The target was a type II toxin-antitoxin system RelE/ParE family toxin from Bacteroidota.

Target sequence: MDDLIEVKWTERSLSNAQDIKEYIRVKFTKKEVRKFENLLKQFETTVSNFPTLYPESENQKPLRRAVIHKHTTVYYIFKENAVTVIAMKDNRKLKPKG

Starting nanobody (VHH), numbered sequentially along the chain: QVQLQESGGGLVQPGGSLRLSCAASGFTSRIRTMYWVRQAPGEGREWVSVIMWRSGITYYADSVKGRFTIARDNVKNTLYLLMDSLKSDDTAVYYCAAAEHLSLETEDFDHWGQGTQVTVSS

Folding the sequences together gives this model.
Amino acid sequence: MDDLIEVKWTERSLSNAQDIKEYIRVKFTKKEVRKFENLLKQFETTVSNFPTLYPESENQKPLRRAVIHKHTTVYYIFKENAVTVIAMKDNRKLKPKG
Amino acid sequence: QVQLQESGGGLVQPGGSLRLSCAASGFTSRIRTMYWVRQAPGEGREWVSVIMWRSGITYYADSVKGRFTIARDNVKNTLYLLMDSLKSDDTAVYYCAAAEHLSLETEDFDHWGQGTQVTVSS
């Protein structure tokens, strides 16, 4: 068995990540898209080594909330020796345009 | 050492179907995601389908959703792409790719096949 914890992505969380990436591509620069990709890689590395580093939500256990950037939050669970990423949100994308 | 080899490309009429295969050898437990990627003439590479190798969870680009199906055979270490309702703008070289972590940018994929040509003639 590998030392690293498996990190799985649901269809919802993959869709969330792709939508955030495309929002960044349209609204910002290629450099910011690369930053986002690096944050995803860093998140996977972090939780595969330390799956309980980020705290559980008090009202939605066992859901864990990882703020990986000031605008970007990843929601995951750690169960049966695996991390499952449930959703990802970026508060810039979710703001009403007016 | 991971090696990926695509097959199954060819010439097909609009509305037709093809099945692509990607045989993997030297596959390691570090591979987490596999992709089908295409590159049309004069265009950049774009992934069209993703599969989480161990769980089997799949995701599709909007341009192919409902028409393409990614599948895997864990025993043979083979990835498939079933393409239905093909259109002329599906004409491209199709690549099999793999990554040791989830990535949504083709520049960050770790292993690549040589590609197979798909041509949809009008």

All structures and effects on binding described here were computed, not measured.

## Candidate 1

With R32→E + S103→N applied to the nanobody, predicted binding was greatly reduced. In the starting design, the initial template, R32 of CDR1 grazed target L4, I5 and V7, and S103 of CDR3 hydrogen-bonded to target E37. The variant could not be placed reliably, and the two effects could not be separated.

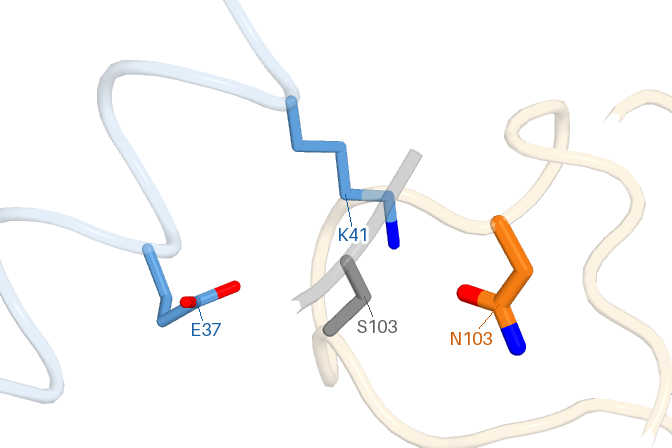
S103→N overlaid on the template pose near target E37 and K41, with the old side chain gray, the new one orange and target residues blue. Here and below, any dashes link polar atoms that lie close in one sampled model; only those that persist from model to model count as bonds in the text.

## Candidate 2

The computed effect of H101→D on binding was a large reduction. In CDR3, H101 had rested against target K41. Aspartate might have paired with that lysine, but no dependable complex emerged, suggesting that the ring supplied something an opposite charge could not replace.

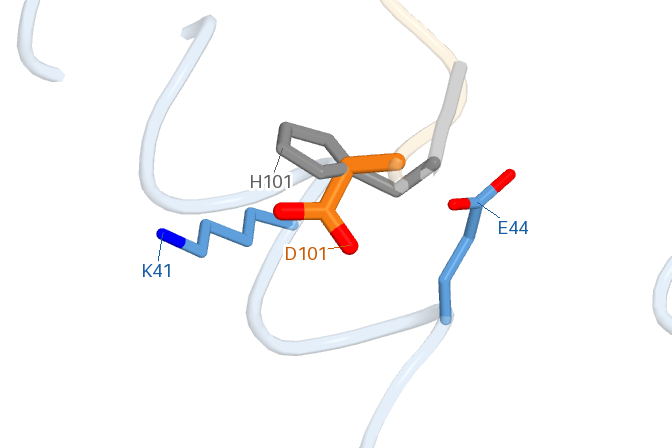
H101→D overlaid on the template pose, with target K41 and E44.

## Candidate 3

Modelled affinity following Y59→N turned out far lower. The CDR2 tyrosine had lain across target helix residues L14, S15 and Q18, and the variant had no well-defined binding mode. Asparagine was probably too short to cover that surface.

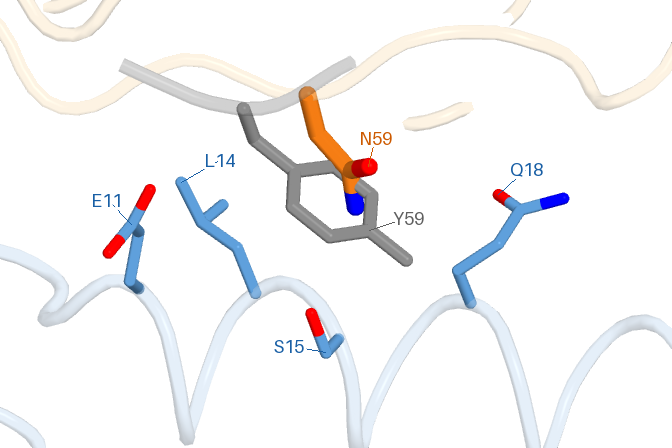
Y59→N beside target E11, L14, S15 and Q18.

## Candidate 4

Once M52→Q was introduced, the nanobody was predicted to bind more tightly. This CDR2 glutamine kept methionine's packing against target W9 and added a hydrogen bond to its backbone, plausibly satisfying an exposed polar group on the strand. Binder S55 gained contact with target K8, while binder W47 lost its packing with target Q18, and binder L104 with target A17 and K21. This candidate became the template.

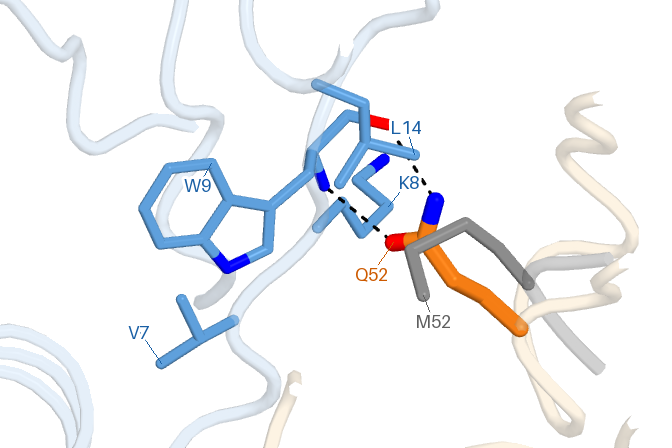
M52→Q beside target V7, K8, W9 and L14.

## Candidate 5

Predicted affinity after I57→S was reduced. In CDR2, I57 had brushed target K8, W9 and E11, whereas serine only grazed W9. Binder Q52 and L104 gained packing, so the contacts explained the loss poorly, although isoleucine may have helped shield the strand from water.

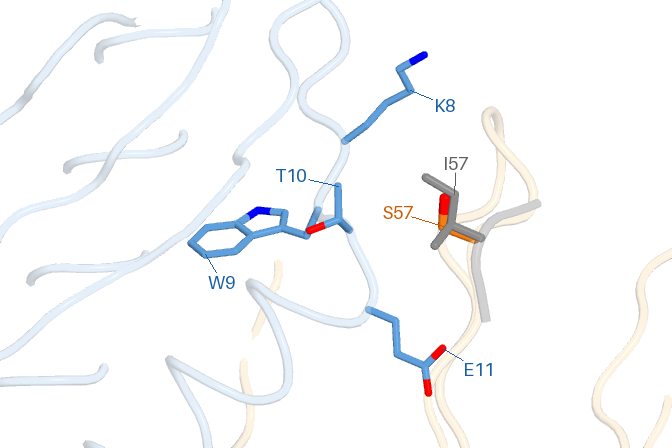
I57→S beside target K8, W9, T10 and E11.

## Candidate 6

Once L104→N was in the sequence, computed affinity was much lower. In CDR3, L104 had packed against target Q18 and hydrogen-bonded through its backbone to target K21. No reliable complex was obtained, perhaps because a small polar amide could not cover the helix as leucine did.

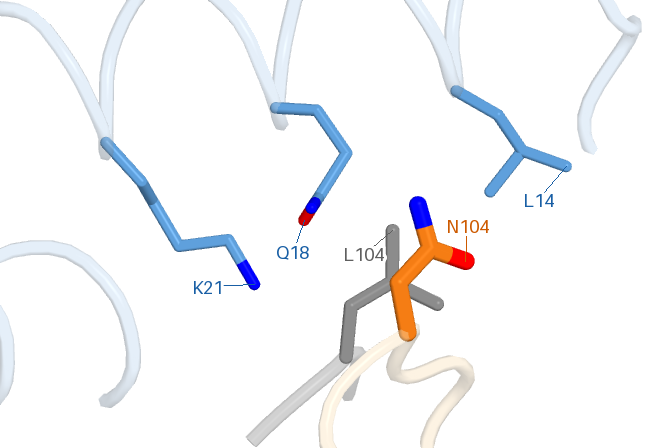
L104→N beside target L14, Q18 and K21.

## Candidate 7

With S29→R + L104→Y applied, predicted binding was roughly maintained. Binder position 29 made no lasting contact either way. Y104 packed against target A17 and Q18 and hydrogen-bonded to the backbone of target L14, while its own backbone bonded to target E37 instead of K21. The site apparently accepted an aromatic ring, but added contacts here and elsewhere brought no net benefit, and the template was retained.

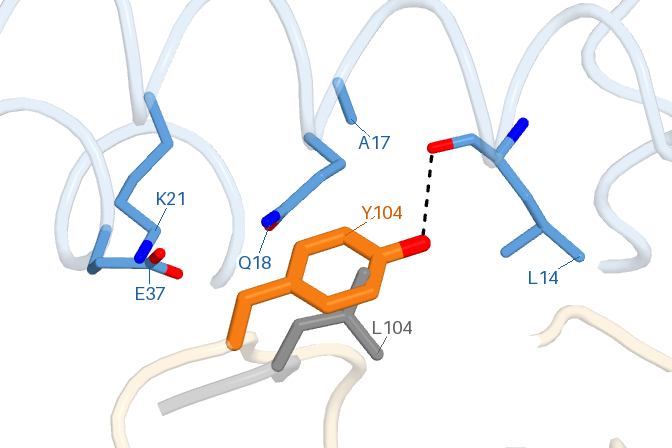
L104→Y beside target L14, A17, Q18, K21 and E37.

## Candidate 8

The modelled effect of R32→Q + S103→K, judged against the template, was a large reduction in binding. Binder R32 had lightly touched target I5 and V7, and binder S103 had bonded to target E37. Although lysine could in principle pair with that glutamate, the variant found no convincing orientation, and neither substitution could be singled out.

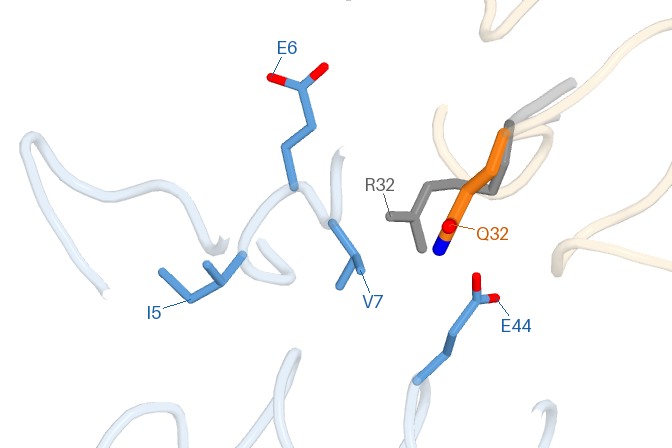
R32→Q beside target I5, E6, V7 and E44.

## Candidate 9

Predicted affinity following Q52→N proved far lower. Asparagine retained the amide but was one methylene shorter, and the complex was no longer reliably modelled. Since both methionine and glutamine had packed against target W9, reach was probably essential here.

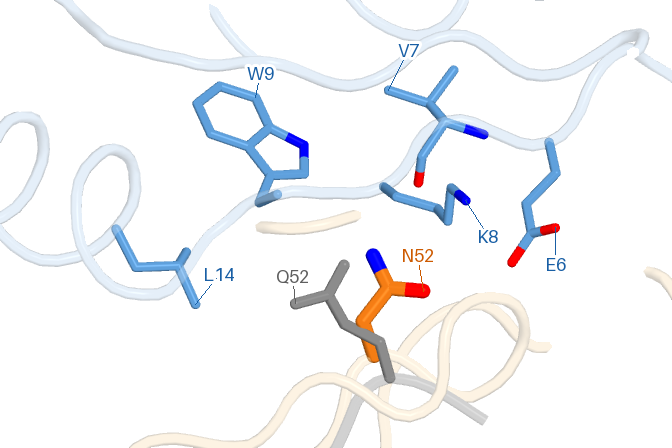
Q52→N overlaid on the template pose, with target V7, K8, W9 and L14.

## Candidate 10

Once H101→K was introduced, the nanobody was predicted to be a weaker binder. Lysine traded packing against target K41 for a hydrogen bond to target T45, and binder L102 lost its backbone bond to target E44. That loss, or a positive charge near K41, may have outweighed the new bond.

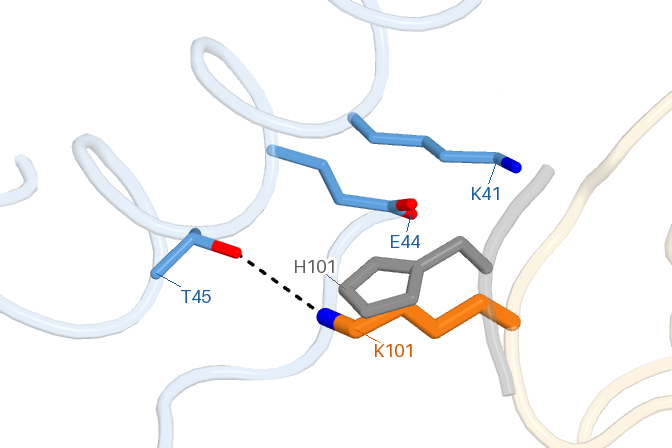
H101→K beside target K41, E44 and T45.

## Candidate 11

Computed affinity after Y59→I + L102→K was sharply reduced. Binder Y59 had covered target E11, L14 and S15, while L102 of CDR3 had sat against target W9 and L14. The variant could not be confidently positioned. Burying a charge on that hydrophobic patch was a likely cost, though losing the tyrosine may also have contributed.

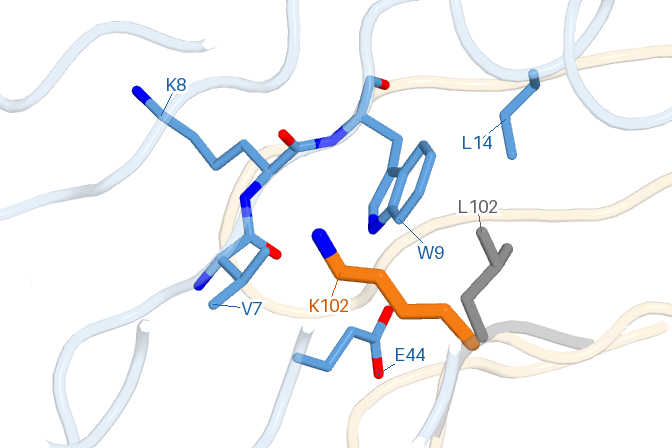
L102→K overlaid on the template pose, with target W9, L14 and E44.

## Candidate 12

With R32→W + L102→V in the sequence, expected affinity was much lower. Tryptophan packed against target V7, E44 and S48, where arginine had been peripheral. Valine kept target W9 and the backbone bond to target E44 but no longer reached L14. Either the lost hydrophobic contact or the bulkier CDR1 residue could have been responsible.

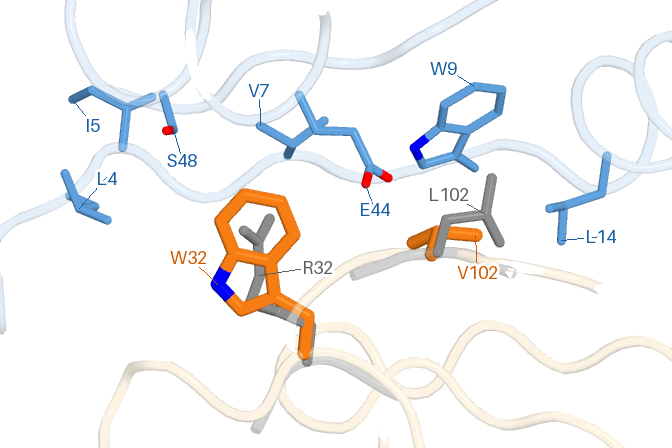
R32→W + L102→V beside target V7, W9, L14, E44 and S48.

## Candidate 13

With L102→I + D108→S applied, predicted binding was enhanced. Isoleucine preserved the contacts with target W9 and L14 and the backbone bond to target E44, and added packing against E44. Serine, in CDR3, gave up a salt bridge with target R34 but removed a negative charge near target E37. Closer packing, less repulsion or both may have helped. Both substitutions entered the template.

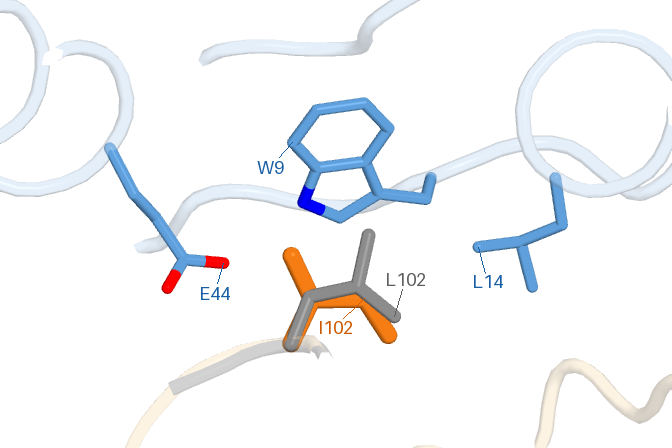
L102→I beside target W9, L14 and E44.

## Candidate 14

The computed effect of S55→G + E107→T on binding was a large reduction. In CDR2, glycine kept little of serine's contact with target K8, and in CDR3, threonine lost glutamate's salt bridge with target K30. Either loss could have mattered, and glycine may also have loosened its loop.

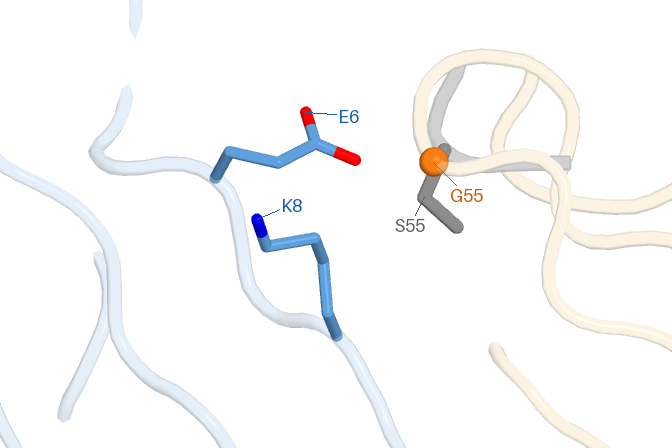
S55→G beside target E6 and K8.

## Candidate 15

Modelled affinity following H101→D + I102→L turned out far lower. Aspartate formed a salt bridge with target K41, but leucine retained only target W9, losing L14 and E44, and binder S103 lost its bond to target E37. Leucine had been tolerated earlier, whereas H101→D alone had been damaging, so aspartate was the likelier main cause.

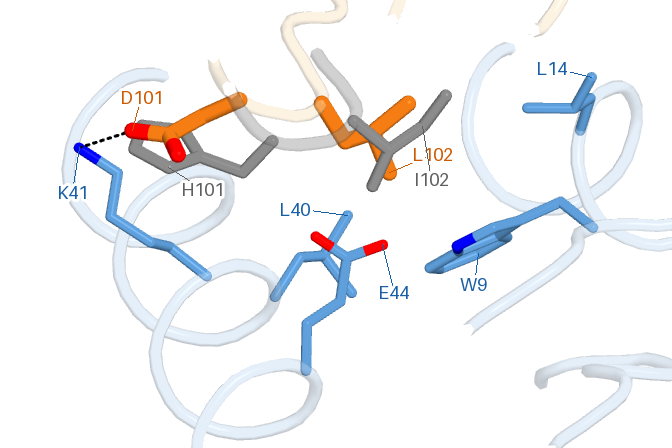
H101→D + I102→L beside target W9, L14, K41 and E44.

## Candidate 16

Once Q52→W + S103→K were introduced, the nanobody was predicted to bind much more weakly. The replaced side chains had hydrogen-bonded to the target's W9 backbone and E37, respectively, and no trustworthy complex remained. Tryptophan may have crowded the strand, but S103→K had also appeared in candidate 8 and was never tested alone.

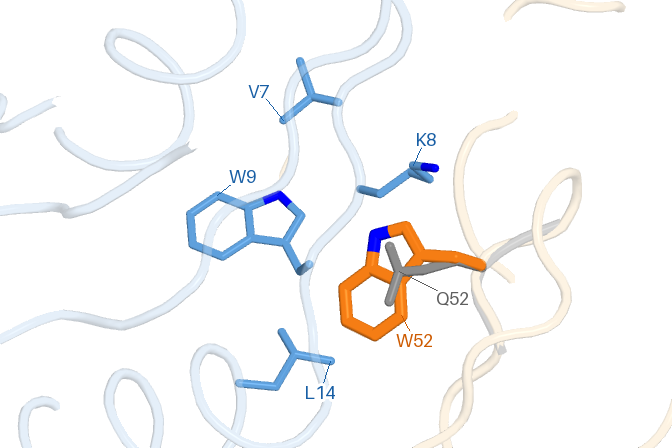
Q52→W overlaid on the template pose, with target V7, K8, W9 and L14.

## Candidate 17

Predicted affinity after R54→N + Y59→K was reduced. In CDR2, asparagine lost arginine's salt bridge and most of its contact with target E6. Lysine still lay against target E11 and L14 and hydrogen-bonded to S15, so its long chain may have partly replaced the ring. The cost of each substitution remained unresolved.

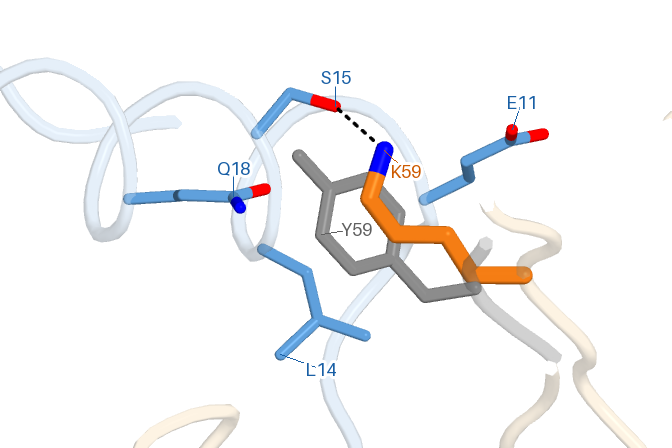
Y59→K beside target E11, L14, S15 and Q18.

## Candidate 18

Once S103→Y + S108→N were in the sequence, computed affinity was higher. Tyrosine packed against target E37 and K41, while asparagine took over the hydrogen bond to E37. Binder L104 regained packing with target A17 and K21 and a backbone bond to E37, and binder E105 no longer held its charge close to E37. The substitutions may have been complementary, though neither was isolated. Both were carried into the template.

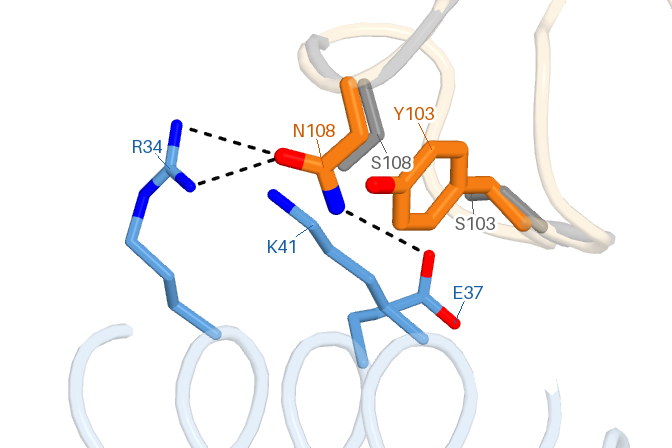
S103→Y + S108→N beside target R34, E37 and K41.

## Candidate 19

With R32→N + N108→D applied, predicted binding was greatly reduced. Binder R32 had skimmed target I5, V7, E44 and S48, and binder N108 had bonded to target E37. The variant gave no reliable placement. Aspartate probably restored repulsion with E37, but earlier templates had tolerated it, so losing the arginine may also have mattered.

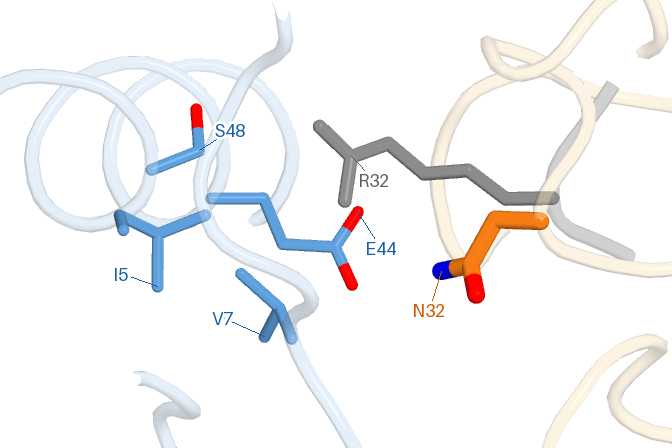
R32→N beside target I5, V7, E44 and S48.

## Final design and target preferences

Candidate 18 was the best overall, with far stronger predicted binding than the start and a confidently modelled interface. It carried M52→Q + L102→I + S103→Y + D108→N.

Final sequence: QVQLQESGGGLVQPGGSLRLSCAASGFTSRIRTMYWVRQAPGEGREWVSVIQWRSGITYYADSVKGRFTIARDNVKNTLYLLMDSLKSDDTAVYYCAAAEHIYLETENFDHWGQGTQVTVSS

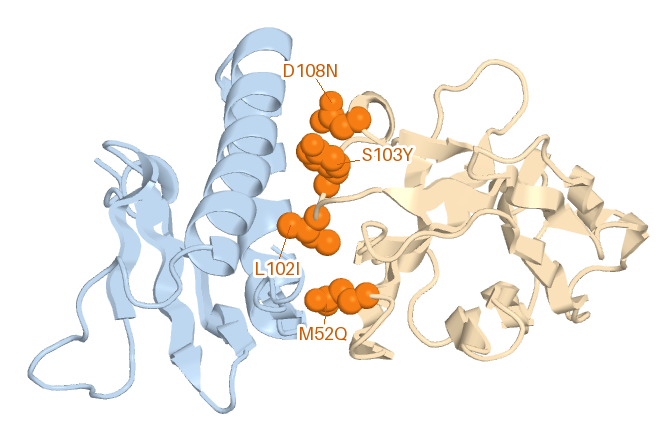
The final complex, with the target pale blue, the binder pale orange and side chains that differ from the start as orange spheres.

In CDR2, the predictions favored glutamine at 52, long enough to pack against target W9 and able to hydrogen-bond to its backbone. They preferred isoleucine to serine at 57, beside the same strand, and a broad tyrosine at 59 across the adjoining helix. Binder R54 and S55, facing target E6 and K8, also appeared worth keeping, although only paired substitutions tested them.

In CDR3, they favored histidine at 101 against target K41, a hydrophobic residue at 102 reaching both target W9 and L14, and leucine or tyrosine at 104 against target Q18. Around target E37, the preferred combination was an aromatic ring at 103 and a neutral hydrogen-bond donor at 108. Acidic binder residues sat where the target was basic, E105 with K21 and R25, and E107 with K30 and R34.

The predictions disfavored short polar side chains at binder positions 52, 57, 59 and 104, and aspartate or lysine at 101, even when these made a new salt bridge or hydrogen bond. Every candidate that replaced binder R32 also fared far worse, always alongside another substitution, so keeping that arginine was the cautious choice.